Interviewer: Which surface of the target does this binder cover?

Designer: A patch where a helix lies beside a strand on a DUF503 domain-containing protein from a Clostridiales bacterium. It mixes aromatic and acidic side chains. Every structure and outcome here is computed, with nothing measured in a lab.

Interviewer: The target's sequence is: MMHLLVVTASLRAPWCTSLKDKRSVVKPLVQKIRQQFNVSANESGHQDSHTMMEITIAGLSFDTASGDSLNEALYGFIQRNTQAEIIAWDAEYR

The binder, a 66-residue helical miniprotein, starts as: MEEYRRLQAKFYAAKSPEEALAYLRQAQAVLKRLAREGADPEEVERKAIVVKRMIKRVKKKIEAEQ

The predicted pose of the binder on its target:
Amino acid sequence: MMHLLVVTASLRAPWCTSLKDKRSVVKPLVQKIRQQFNVSANESGHQDSHTMMEITIAGLSFDTASGDSLNEALYGFIQRNTQAEIIAWDAEYR
Amino acid sequence: MEEYRRLQAKFYAAKSPEEALAYLRQAQAVLKRLAREGADPEEVERKAIVVKRMIKRVKKKIEAEQ
């Protein structure tokens, strides 16, 4: 049975002073996630915040072991590919 | 549920497996409290399964490092 991994990540970029600044942080990060992984990824919350962003990522896995590996890889990739701080993380299988 | 998600971020940022385990145990306690307070039982269970697997993996890492 295929599993659906869903990750919700909240990040904070305290140097952003406008929605334009925040979009310049979140849009490239989402594009990099889509390019690196076979997943769907979108900004999903905090759209009105200058400094906060929420990204939801969804990907299929053959089992929980491969899904757990994807989750760990997503965390490390996001951490390496943005200066924004990861302040919340939620991974589950649906 | 926000407290749970913050604890998960702290787990990933932990500097040692022992610290990581402590955050995961706090996350378990938060889920149990939320269940008693009427949180959606299916959502709580999905997250509890994830935390339980993470705890098992961290414990194996501690045992391997002695």
């Amino acid at each position: 049975m295929m599993h659906l991994l869903v990750v919700t990540a909240s990040l904070r970029a305290p140097w952003c002073t406008s929605l334009k600044d925040k979009r310049s942080v979140v849009k490239p990060l989402v594009q990099k996630i889509r390019q690196q992984f076979n997943v769907s990824a979108n900004e999903s919350g905090h759209q009105d915040s200058h400094t906060m962003m929420e990204i939801t990522i969804a990907g299929l896995s053959f089992d929980t072991a491969s899904g757990d590996s994807l989750n760990e890889a997503l965390y490390g990739f996001i951490q390496r590919n943005t200066q924004a701080e990861i302040i919340a993380w939620d991974a589950e299988y649906r | 549920m926000e407290e749970y998600r913050r604890l998960q971020a702290k787990f990933y940022a932990a500097k040692s497996p022992e610290e990581a385990l402590a955050y995961l145990r706090q996350a378990q306690a938060v889920l149990k409290r939320l269940a008693r307070e009427g949180a959606d039982p299916e959502e709580v269970e999905r997250k509890a399964i994830v935390v339980k697997r993470m705890i098992k993996r961290v414990k194996k890492k501690i045992e391997a490092e002695q």

What does Y12R do in the binder's first helix?

Designer: It makes a far poorer predicted binder. The tyrosine hydrogen-bonds to the target's N71 and rests against its Y75 and W89. With arginine, the binder has no reliable placement, probably because a flexible, charged chain replaces a ring among aromatic neighbours. The start remains our working design, the one each edit builds on.

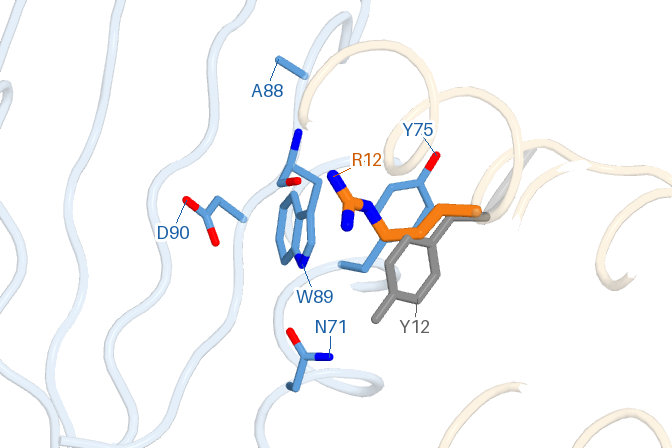
Y12R overlaid on the earlier pose, with the old side chain gray, the new one orange and target residues, including N71, Y75 and W89, blue. The close-ups each come from a single predicted structure, whose polar contacts are dashed; a bond that most other predictions lack is treated as absent in the text.

Interviewer: And A9R, in the same helix?

Designer: The modelled interaction gets much weaker. The alanine sits against the target's strand at I87 and A88, and no convincing complex emerges with arginine. There may be too little room for it.

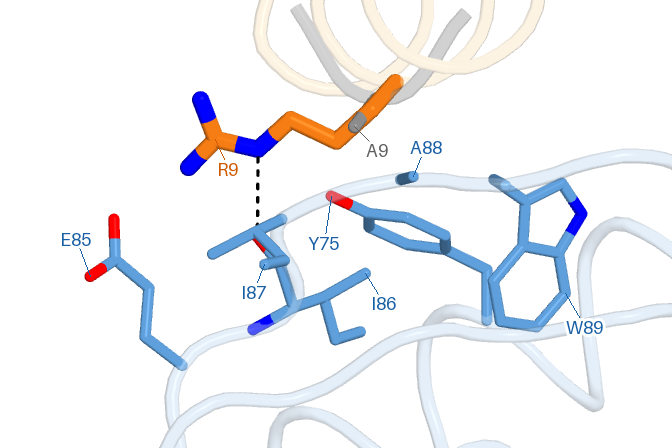
A9R beside target residues I87, A88 and W89.

Interviewer: What about Y12F?

Designer: This is a better predicted binder, and it becomes the working design. Removing the hydroxyl costs the hydrogen bond to target N71, but the ring keeps Y75 and W89 and also meets E72. Elsewhere, binder V50 reaches target Y93, while binder A9 loses target I87 and binder R57 loses its salt bridge to target D68. The ring appears to matter more than the hydrogen bond.

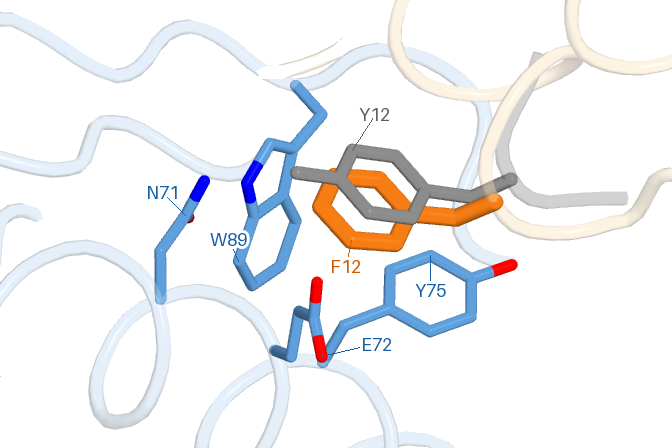
Y12F among target residues N71, E72, Y75 and W89.

Interviewer: How do R46A and R57Q fare together, in the third helix?

Designer: They greatly weaken the modelled interaction. Binder R46 forms a salt bridge with target E92, and binder R57 with target E72. Without them, the binding position is uncertain. Lost charge pairing is a plausible cause, though I can't divide the effect between the edits.

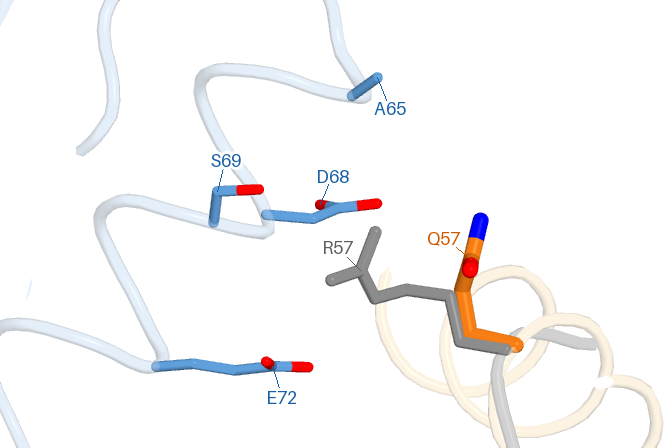
R57Q overlaid on the earlier pose, near target D68 and E72.

Interviewer: What happens with A9I?

Designer: The design is a poorer predicted binder. Alanine touches only target A88, whereas isoleucine also reaches Y75, I86, I87 and W89. Binder K47 and V50 gain contacts too, although binder R53 loses target Y93. The extra contacts don't explain the decline; perhaps the branched side chain disturbs how the helices sit.

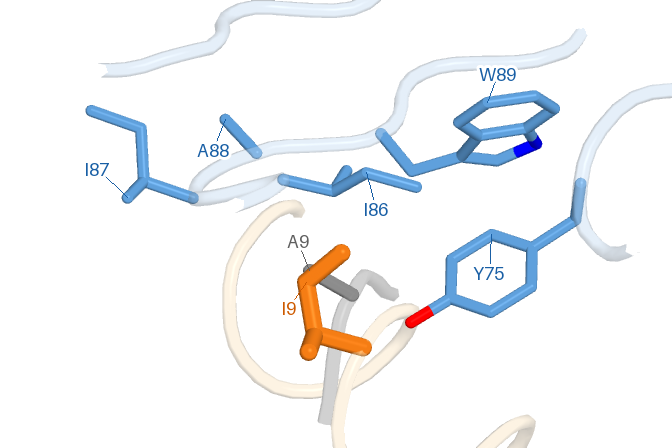
A9I with target Y75 and the strand from I86 to W89.

Interviewer: And A9Y?

Designer: The modelled interaction becomes far weaker. The tyrosine lies along target I86, I87 and A88, and binder V50 picks up target E92. Since arginine, isoleucine and tyrosine all do worse than alanine, I infer that size is the difficulty.

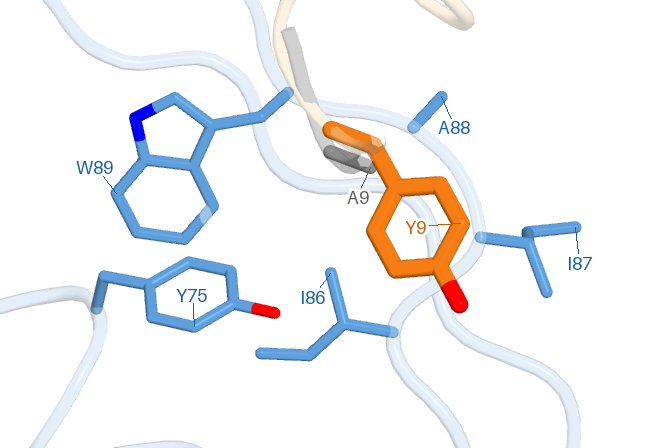
A9Y alongside target I86, I87 and A88.

Interviewer: What does R53I do in the third helix?

Designer: It gives a much poorer predicted binder. The arginine lies against target T64 and Y93 and forms a salt bridge with D68. Isoleucine has neither that reach nor that charge, which may be why no dependable arrangement appears.

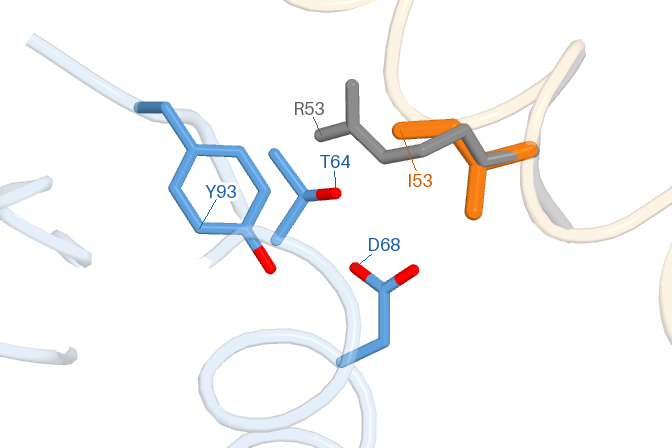
R53I overlaid on the earlier pose, with target T64, D68 and Y93.

Interviewer: Suppose R6Q comes with F12L?

Designer: The modelled interaction weakens sharply, leaving the binder's placement unresolved. Binder R6 only grazes target I87 and A88, while F12 nestles against the target's E72, Y75 and W89. I suspect the missing ring, but this design can't separate the edits.

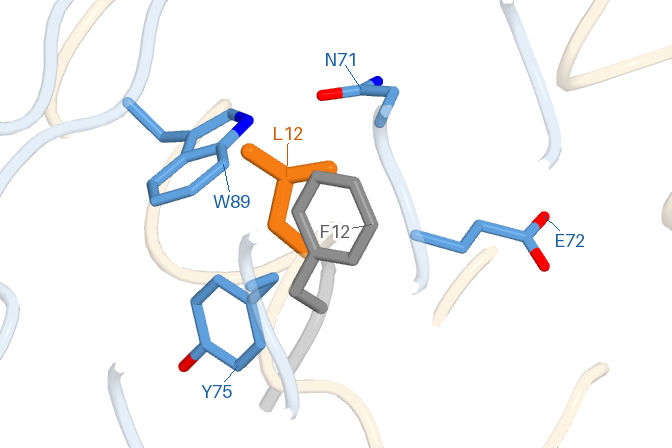
F12L overlaid on the earlier pose, facing target E72, Y75 and W89.

Interviewer: How about Y4Q with Q8M, in the first helix?

Designer: The modelled interaction gets stronger, so both join Y12F in the working design. Position 4 just brushes target D90 before and after. Methionine, like the glutamine it replaces, lies against target W89, and its nonpolar chain may suit that ring better. Binder K47 also gains packing against target D90 and E92, and binder V50 against target A91. Neither edit can take the credit alone.

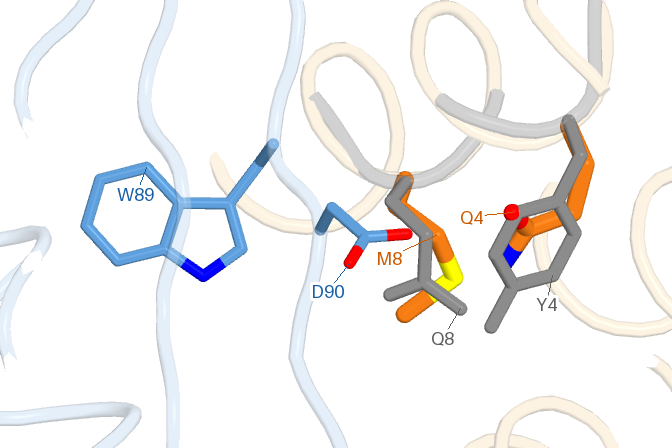
Q8M and Y4Q next to target W89 and D90.

Interviewer: From there, what does F12Q do?

Designer: A far poorer predicted binder results, with no well-defined complex. Glutamine is polar and lacks the broad face that phenylalanine presents to target Y75 and W89, which probably accounts for the loss.

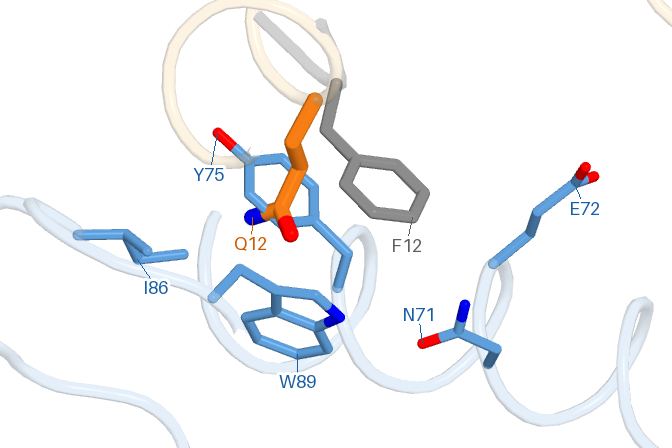
F12Q overlaid on the earlier pose, near target E72, Y75 and W89.

Interviewer: And L34A, in the second helix?

Designer: The modelled interaction is essentially unchanged. Neither side chain makes lasting contact with the target, although binder K47 loses its packing against target E92. The working design keeps its leucine.

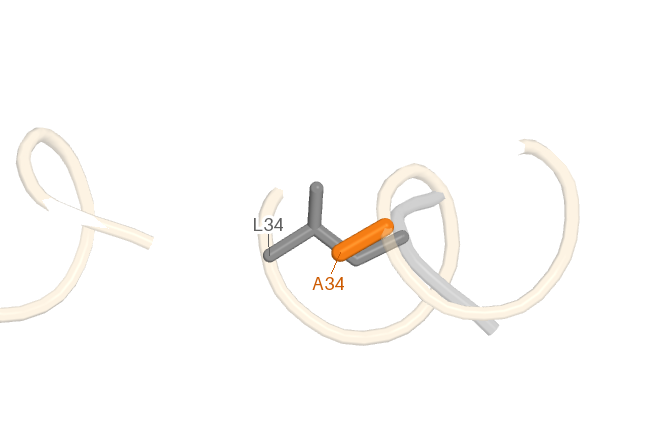
L34A, with no target residue close enough to be drawn.

Interviewer: What comes of pairing V30A with K61E?

Designer: That design is a much poorer predicted binder and finds no clear position on the target. Neither binder V30, in the second helix, nor K61, in the third, steadily touches the target, so contacts don't explain it. Alanine might loosen the binder's own packing, or glutamate might be unwelcome near an acidic surface.

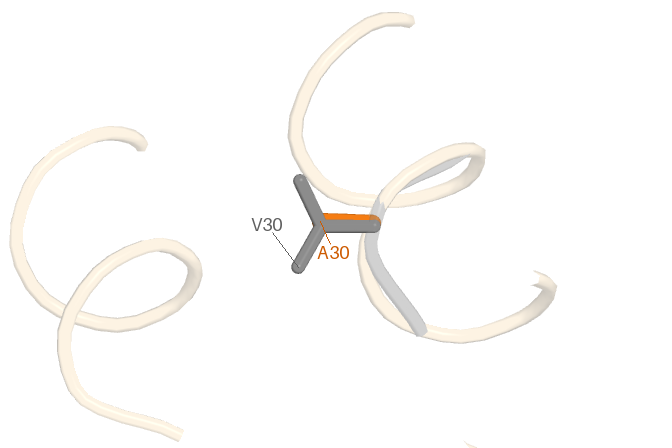
V30A overlaid on the earlier pose, with no target residue near enough to show.

Interviewer: What about M54L, in the third helix?

Designer: It leaves the modelled interaction far weaker. Methionine leans on target D68; leucine makes no persistent contact, and the binder shifts. Both are hydrophobic, so methionine's longer, unbranched shape may be what fits here.

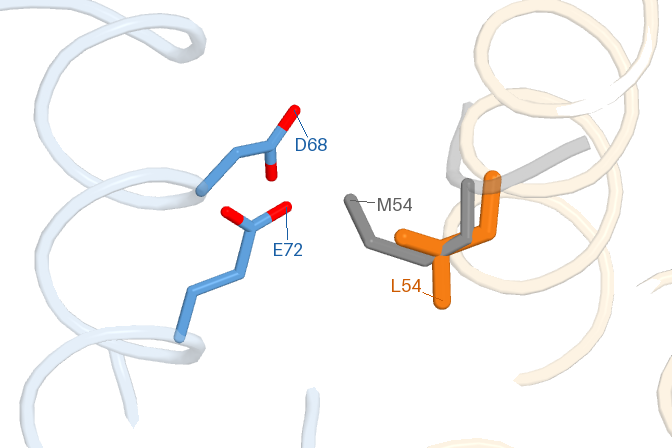
M54L near target D68 and E72.

Interviewer: And Q4N together with R6L?

Designer: Predicted binding stays about level, and neither edit is carried forward. Asparagine gives up a faint touch on target D90, while leucine skims target I87 and A88 much as arginine does. Both positions seem peripheral.

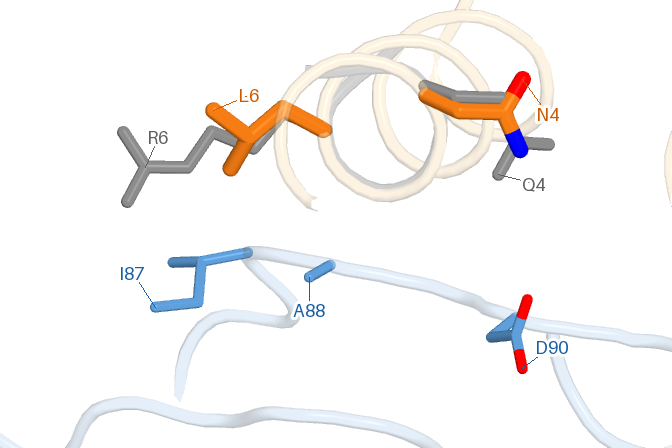
R6L and Q4N with target I87, A88 and D90.

Interviewer: How does K47R turn out?

Designer: It produces a far poorer predicted binder. The lysine, in the third helix, lies against target D90 and E92 and forms salt bridges with both. Arginine preserves the charge, yet no trustworthy placement emerges. Its wide, flat tip may fit those acids less well than lysine's compact one.

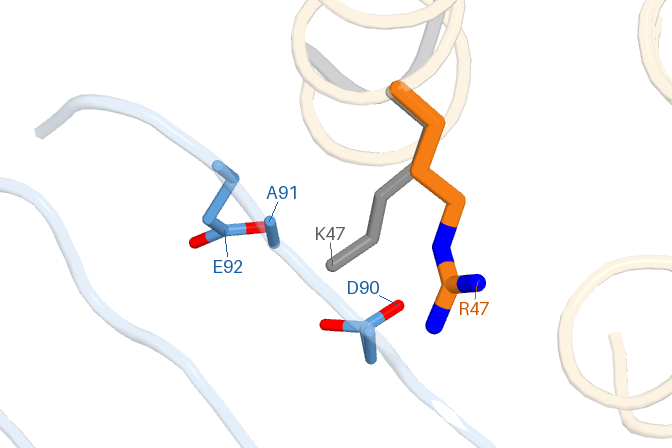
K47R overlaid on the earlier pose, beside target D90, A91 and E92.

Interviewer: What happens with F12M?

Designer: The modelled interaction is much weaker, and the bound arrangement becomes uncertain. Methionine is nonpolar, but that apparently isn't enough to replace a rigid ring against target Y75 and W89.

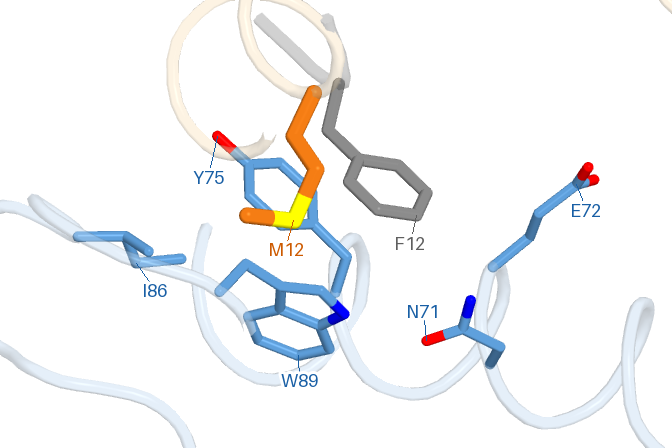
F12M overlaid on the earlier pose, among target E72, Y75 and W89.

Interviewer: And F12L by itself?

Designer: This too is a far poorer predicted binder, without a settled position. So leucine does harm even without R6Q, which supports the idea that the target's Y75 and W89 favor an aromatic partner here.

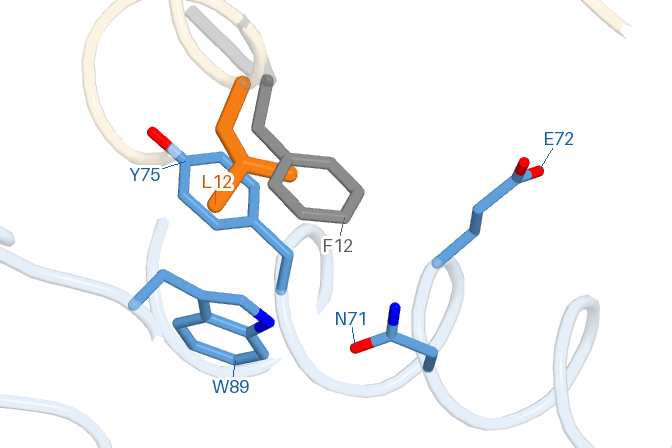
F12L overlaid on the earlier pose, with target N71, E72, Y75 and W89.

Interviewer: What do R5L and K47T do in combination?

Designer: They weaken the modelled interaction greatly, and no credible complex remains. Binder R5 has a backbone hydrogen bond to target W89 and a salt bridge to D90, while binder K47 pairs with target D90 and E92. Leucine could in principle keep the backbone bond, so the lost charges are the likelier cause, though each edit's share is unknown.

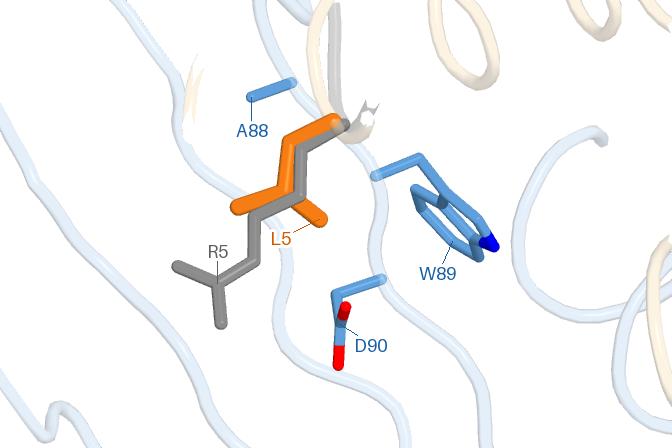
R5L overlaid on the earlier pose, by target A88, W89 and D90.

Interviewer: How does A9Y do now that the binder carries Q4 and M8?

Designer: Again it is a much poorer predicted binder. Alanine tucks against target A88, whereas with tyrosine the binder this time can't be placed reliably at all. Crowding remains my reading.

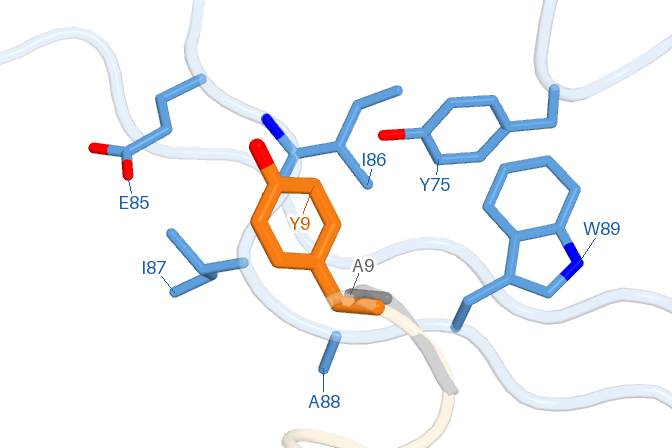
A9Y overlaid on the earlier pose, near target Y75, I87, A88 and W89.

Interviewer: Which design comes out best overall?

Designer: The one carrying Y4Q, Q8M and Y12F. It is a far better predicted binder than the start, with a confidently modelled interface. Its sequence is: MEEQRRLMAKFFAAKSPEEALAYLRQAQAVLKRLAREGADPEEVERKAIVVKRMIKRVKKKIEAEQ

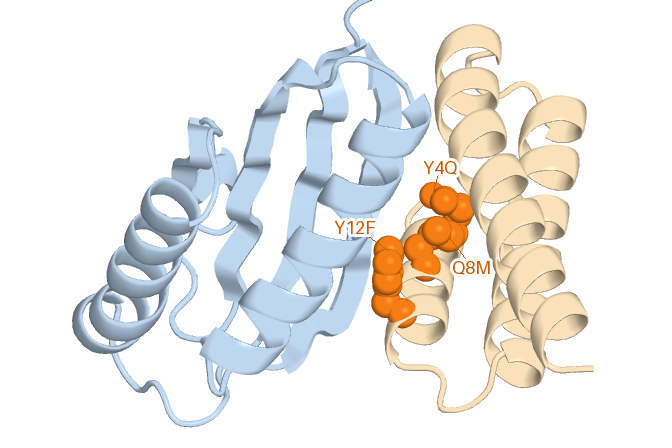
The whole final complex, with the target pale blue, the binder pale orange and the side chains changed by Y4Q, Q8M and Y12F as orange spheres.

Interviewer: So what does this target want from a binder?

Designer: The predictions favor a first helix that fits closely against the target's aromatic patch. That means phenylalanine at binder position 12, against target Y75 and W89, and a small alanine at 9, against target A88. Methionine at 8 is favored too, though only seen to help alongside Y4Q.

Around that patch, they favor positive side chains facing the target's acids: binder R5 at target D90, K47 at D90 and E92, R46 at E92, R53 at D68, and R57 at E72. The evidence for R5, R46 and R57 comes from paired edits. Binder V50 adds packing against target A91 and Y93, and binder M54 against target D68.

Binder positions 4, 6 and 34 tolerate the changes tried. The predictions argue against bulk at 9, losing the ring at 12 and stripping away the positive charges. They also disfavor K47R and M54L, which suggests that this surface asks for the shape of a side chain as well as its chemistry.